Researcher: What surface does the binder cover on this target, the phage gp6-like head-tail connector protein from Paraferrimonas haliotis?

Modeller: A mostly helical patch, with loops alongside. All structures and binding outcomes here are computer predictions, not measurements.

Researcher: The target sequence is: MITIRALQPRLNDLSNAGMQKLMINLETVKKQVHIEDDDTEHDVLLGVYISAAKKHVADYLNRTVYWPEDIKPEESLRPEHWMDANEPCELAGLLVIAHWFANRESVVVGTITSEVPQGFKALLNPYRIINV

The starting nanobody is: QVQLVESGGGLVQAGGSLRLSCAASGRTFSIFTMGWFRQAPGKEREFVAAIILSIDKTYYADSVKGRFTISRDNAKNTVYLQMNSLKPEDTAVYYCAALANSIEIDDEDEYDYWGQGTQVTVSS

A model of the two together, with the target as the first chain:
């Protein structure tokens, strides 16, 4: 008699792998800003916004933030106060991208303002490092 | 703050292939796009190809589509230009460039950092 129990470890592995892929990518950003996946008109702009958002999150936290796609150096070589990106980092990044996209006619990368939407600071404040 | 070093140039016969490399160093976390430009003697520098680093999306000048491929090595901060089916008109100095403050990926005036260039010569 063959039991179903022998197959369960594989299903759990797939579930865990899927949940560990939270990151800011073009597909996720398009959903956030309500653009169809096959609409490529804004790909260049959104690609730049993704890079800028990651930088903005890290700058606000005053930390080096490693996203899931980043290659980390050995721990002894990592900057002090490094962290892995977490869900608040992702949400804050998506929030600021949506803000920039909504105002894109008056904003370019080199003049992206430090003005951030409500909630950006609230999401990130628990993880922030304050230098003296 | 960012330094770019090209390599892989040389002399090749028409129909041949070359692979150019561009190694980036310094504050590379601040760049969004890397691209290739070329300048033939007596001509203005022209766009060849670019890759947007955050999404790995590539763009090409019409004159090189289907023959040239831009790619990158995530582990080494290095961008490549694979040049196939080379023609004498591809003869130029090829420059690697990086974009940190603009979305105009094919406008040389918007690129912030430039390499020294590598000569590619295609003989008939």
């Amino acid at each position: 008699m063959i039991t179903i129990r022998a197959l369960q470890p594989r299903l759990n592995d797939l579930s865990n792998a899927g949940m560990q892929k939270l990151m800011i990518n073009l597909e996720t950003v398009k959903k956030q800003v309500h653009i169809e996946d096959d609409d490529t008109e804004h790909d260049v702009l959104l690609g730049v916004y993704i890079s800028a958002a990651k930088k903005h999150v890290a700058d606000y936290l005053n930390r080096t933030v490693y996203w899931p796609e980043d290659i980390k150096p050995e721990e002894s070589l990592r900057p002090e106060h490094w962290m892995d990106a977490n869900e608040p980092c992702e949400l804050a990044g998506l929030l600021v991208i949506a803000h920039w996209f909504a105002n894109r006619e008056s904003v370019v990368v080199g003049t992206i303002t430090s003005e951030v939407p409500q909630g950006f600071k609230a999401l990130l404040n628990p993880y922030r490092i304050i230098n003296v | 703050q960012v330094q770019l070093v090209e390599s892989g140039g040389g002399l090749v016969q028409a129909g041949g292939s070359l692979r150019l490399s561009c190694a980036a160093s310094g504050r590379t976390f601040s760049i969004f796009t890397m691209g290739w430009f070329r300048q033939a003697p007596g001509k203005e520098r022209e766009f060849v190809a670019a890759i947007i680093l955050s999404i790995d999306k590539t763009y090409y000048a019409d004159s090189v589509k289907g023959r040239f491929t831009i790619s990158r090595d995530n582990a080494k901060n290095t961008v490549y230009l694979q040049m196939n089916s080379l023609k004498p008109e591809d003869t130029a100095v090829y420059y690697c460039a990086a974009l940190a403050n603009s979305i105009e990926i094919d406008d040389e005036d918007e690129y912030d950092y430039w390499g020294q260039g590598t000569q590619v010569t295609v003989s008939s």

Numbering runs sequentially along each chain. What does the binder mutation I52→L do?

Modeller: I52, in CDR2, has no assignable contacts because the starting design has no reliable pose. Predicted affinity decreases. The variant is just as hard to place, so contacts offer no explanation.

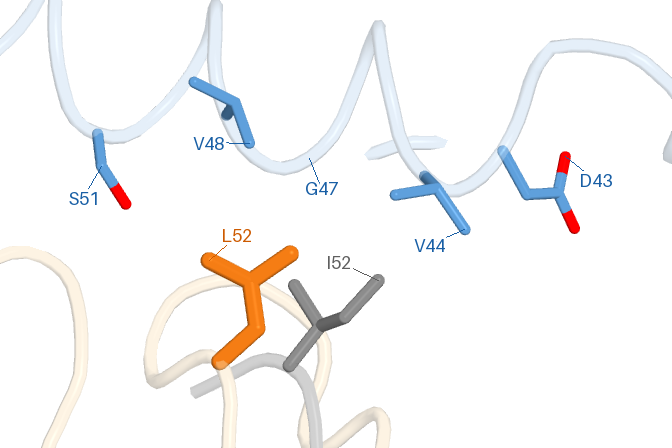
I52→L with target D43, V44 and V48; close-ups show the old side chain in gray, the new in orange and target residues in blue. In every panel, a dashed line is a polar contact in that particular model; only those that persist from model to model count as bonds in the text.

Researcher: And F32→I?

Modeller: F32 is in CDR1, its partners also unknown. Computed binding goes down. Removing the aromatic ring leaves the pose unresolved.

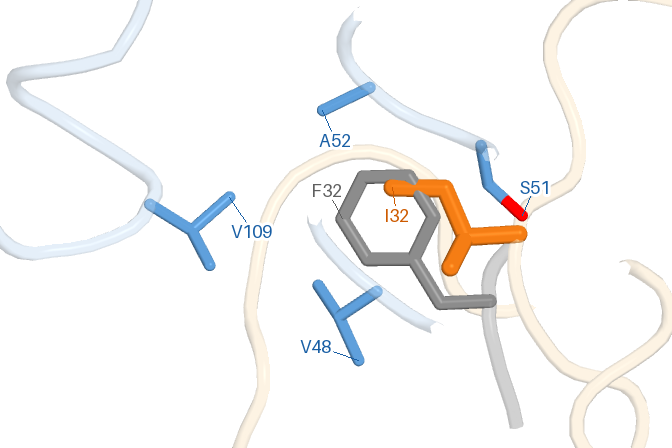
F32→I with target V48, S51 and A52.

Researcher: What about S54→V?

Modeller: This replaces a CDR2 hydroxyl that has no known partner. Valine comes out behind in the prediction, again with no dependable pose to interpret.

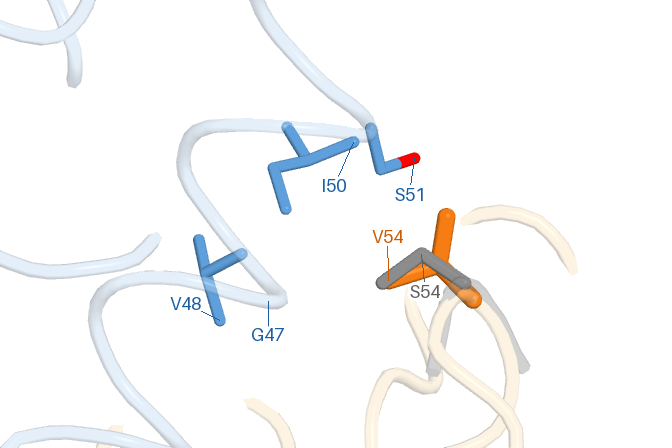
S54→V with target G47, I50 and S51.

Researcher: How does S102→D fare?

Modeller: S102, in CDR3, has no defined contacts either. The added negative charge is predicted to be deleterious, and the binder's placement stays uncertain.

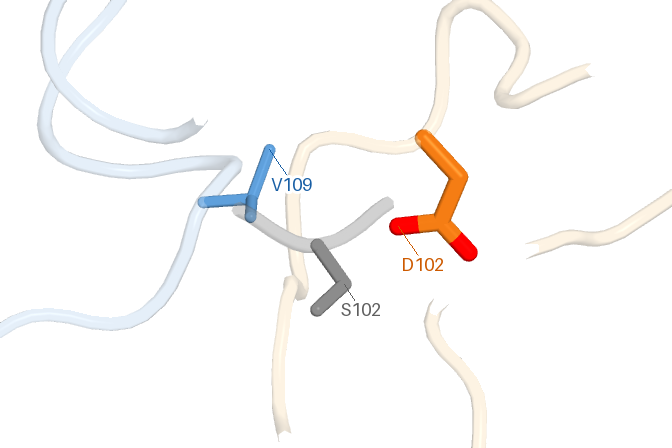
S102→D with target V109, the old binder laid onto the new pose.

Researcher: And N101→L?

Modeller: N101 is a polar CDR3 residue, likewise without known partners. Predicted affinity increases, and this becomes the parent sequence, the running best on which later rounds build. A credible pose emerges, with leucine against target A52. A nonpolar side chain probably suits that methyl group better than an amide does.

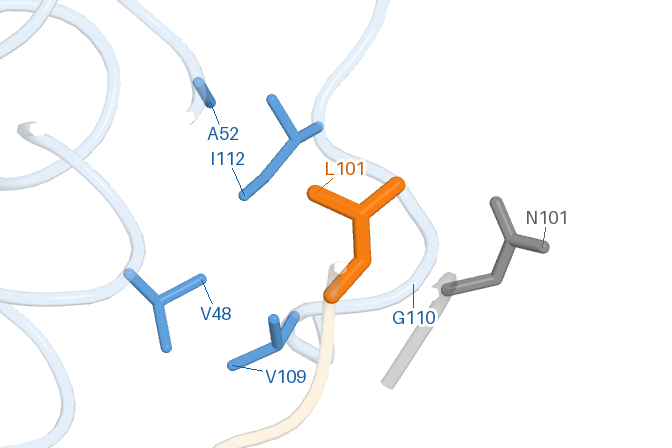
N101→L with target V48, A52 and V109.

Researcher: What happens with I31→D?

Modeller: I31, in CDR1, makes a backbone hydrogen bond to target S51. Computed binding goes up, and the mutation is carried forward. Aspartate keeps the same bond, so contacts don't explain the gain, though the nearby target lysines K54 and K55 may favor a negative charge.

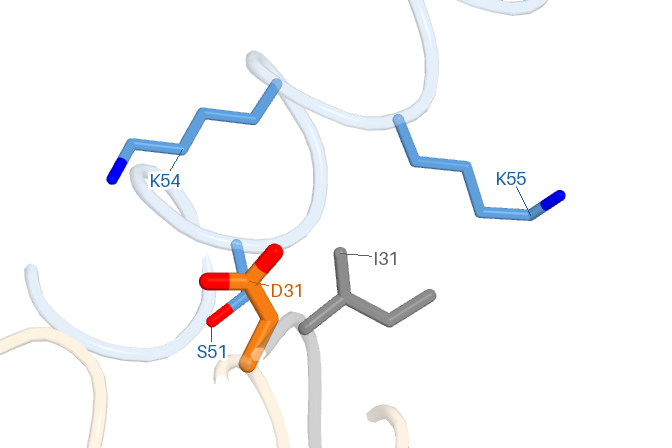
I31→D with target S51, K54 and K55.

Researcher: What about I103→L?

Modeller: I103, in CDR3, rests on target V44 and L45. The variant comes out behind in the prediction. Leucine keeps those contacts and reaches target V109, while binder D31 gains a salt bridge to target K54. The loss is unexplained, and shows that extra contacts need not improve a prediction.

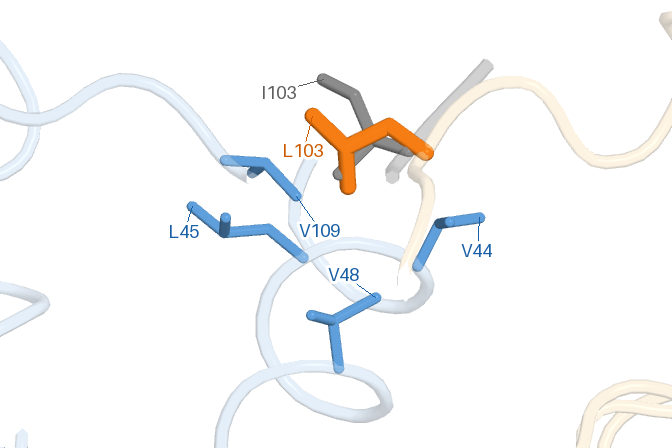
I103→L with target V44, L45 and V109.

Researcher: And D31→Q?

Modeller: D31 has its backbone hydrogen bond to target S51. Predicted affinity decreases sharply, and the pose is no longer reliable. Losing the charge near the target lysines may contribute, but uncharged isoleucine supported a pose, so charge is unlikely to be the whole story.

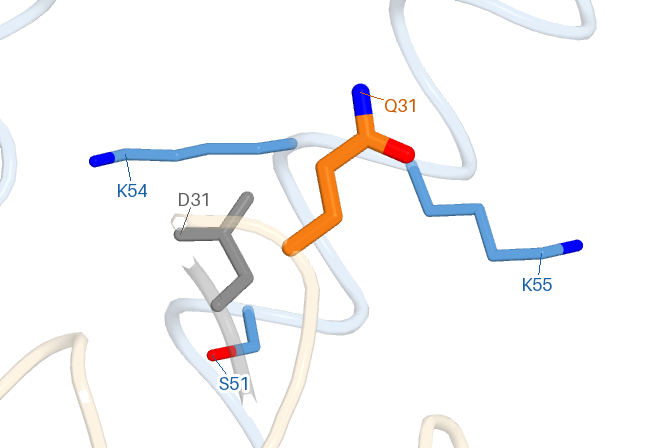
D31→Q with target S51, K54 and K55.

Researcher: What does L101→W do?

Modeller: In the current parent's model, L101 lies against target V109. Computed binding goes down. Tryptophan meets target A52 and K55, and the pose shifts, suggesting that its ring is too bulky for the previous arrangement.

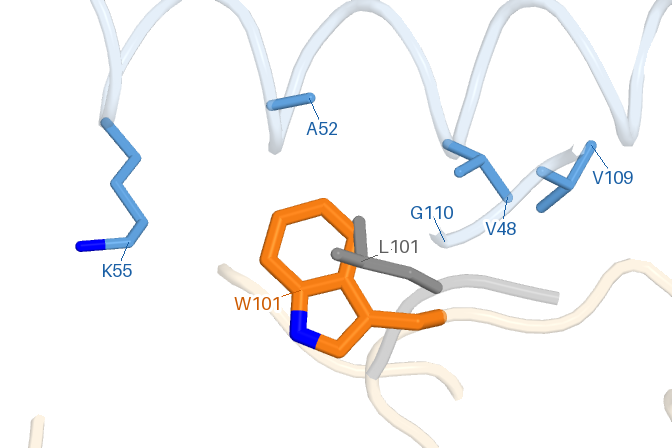
L101→W with target A52, K55 and V109.

Researcher: How about A100→Y?

Modeller: A100, in CDR3, makes no consistent contact with the target. Tyrosine comes out far ahead in the prediction and joins the parent sequence. It lies against target K55, while binder D31 gains a salt bridge to K54 and binder L101 picks up S51. An aromatic ring can cover a lysine's hydrocarbon stem, which alanine may be too short to reach, and that probably steadies the neighboring contacts.

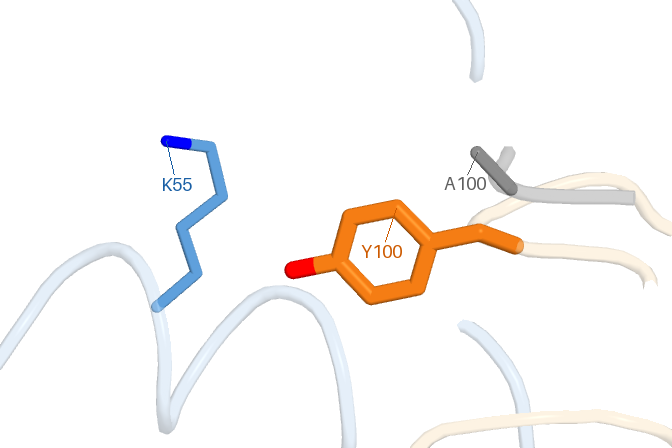
A100→Y with target K55.

Researcher: And I103→L in this parent sequence?

Modeller: I103 now touches target V44, L45 and V48. The mutation is predicted to be neutral, so isoleucine stays. Leucine covers the same residues, and either isomer seems to suit this hydrophobic patch in the present background.

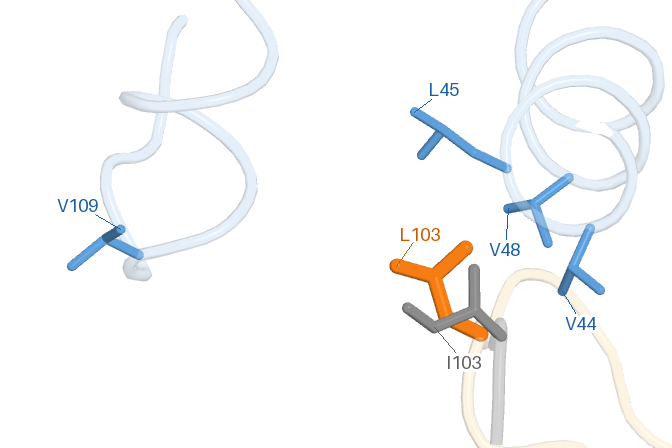
I103→L with target V44, L45 and V48.

Researcher: What about I55→P?

Modeller: I55, in CDR2, nestles against target L26, D43 and G47. Computed binding goes down steeply, and no trustworthy pose remains. Proline restricts the backbone and lacks isoleucine's reach, so it may both distort the loop and remove packing.

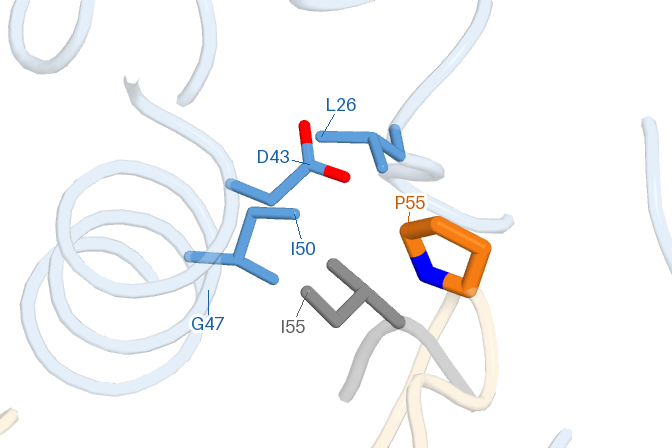
I55→P with target L26, D43 and G47, the variant laid onto the earlier design's pose.

Researcher: How does L101→A fare?

Modeller: L101 now sits against target S51, A52 and K55. Predicted affinity decreases greatly. Alanine only grazes target V48, and binder D31 loses both its packing against S51 and its salt bridge to K54. Together with the asparagine and tryptophan results, this suggests that the position needs a medium-sized hydrophobic side chain.

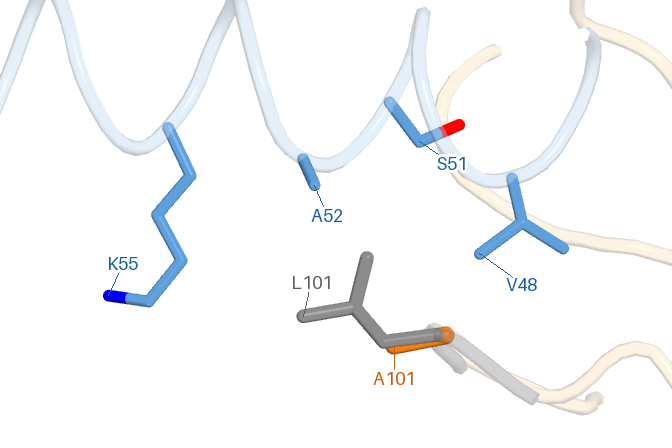
L101→A with target V48, S51, A52 and K55.

Researcher: And I103→Y?

Modeller: I103 covers target V44, L45 and V48. The mutation is predicted to be deleterious. Tyrosine retains only L45, so its long, flat side chain probably fits this patch less well than a compact aliphatic one.

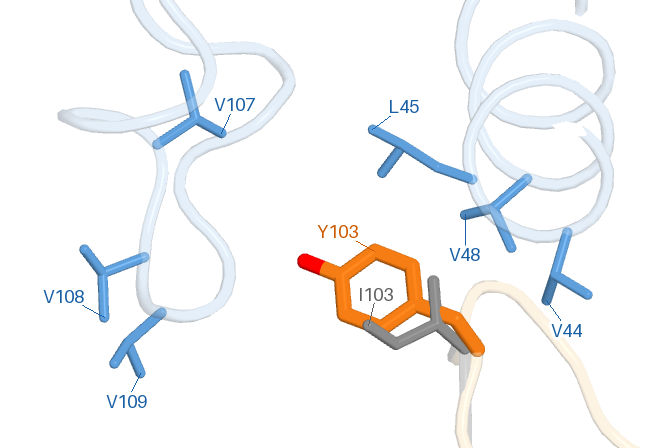
I103→Y with target V44, L45 and V48.

Researcher: What happens with S102→M?

Modeller: S102 just brushes target V48 and V109. Methionine comes out far behind in the prediction, and the binder can't be placed with confidence. Aspartate also lost here, in an earlier background, so perhaps there is little room for anything larger than serine.

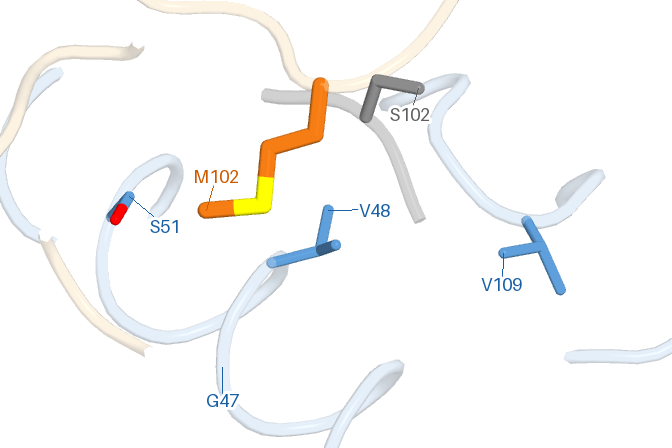
S102→M with target V48, S51 and V109.

Researcher: Which design is best overall?

Modeller: The one carrying I31→D, A100→Y and N101→L. Its predicted binding is far above the start's, with a confidently modelled interface.

Its sequence is: QVQLVESGGGLVQAGGSLRLSCAASGRTFSDFTMGWFRQAPGKEREFVAAIILSIDKTYYADSVKGRFTISRDNAKNTVYLQMNSLKPEDTAVYYCAALYLSIEIDDEDEYDYWGQGTQVTVSS

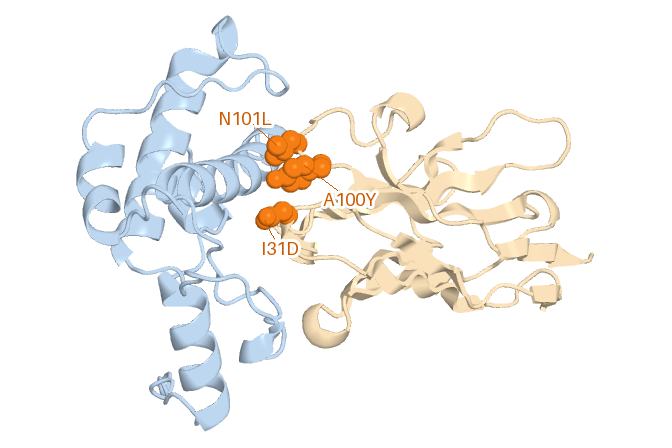
The final complex, with the target pale blue, the binder pale orange and side chains that differ from the start as orange spheres.

Researcher: So what does this target want from a binder?

Modeller: The predictions favor nonpolar cover along the helix from target D43 to K55, with complementary charges near its ends. In CDR3, that means aromatic Y100 against target K55, medium-sized L101 over S51, A52 and K55, a small residue at 102, and aliphatic I103 on V44, L45 and V48. In CDR1, acidic D31 pairs with target K54 and makes a backbone hydrogen bond to S51.

In CDR2, the predictions favor keeping I52 on target V44, I55 against L26, D43 and G47, and S54, which touches I50 and hydrogen bonds to the backbone of G47. Other modelled contacts go untested: binder K57 forms a salt bridge with target D43, binder Y59 and I105 touch V44, and framework N74 hydrogen bonds to the backbone of target E69.

The predictions argue most strongly against glutamine at binder position 31, proline at 55, alanine at 101 and methionine at 102. They also disfavor bulky rings at 101 and 103, even though one is favored at 100.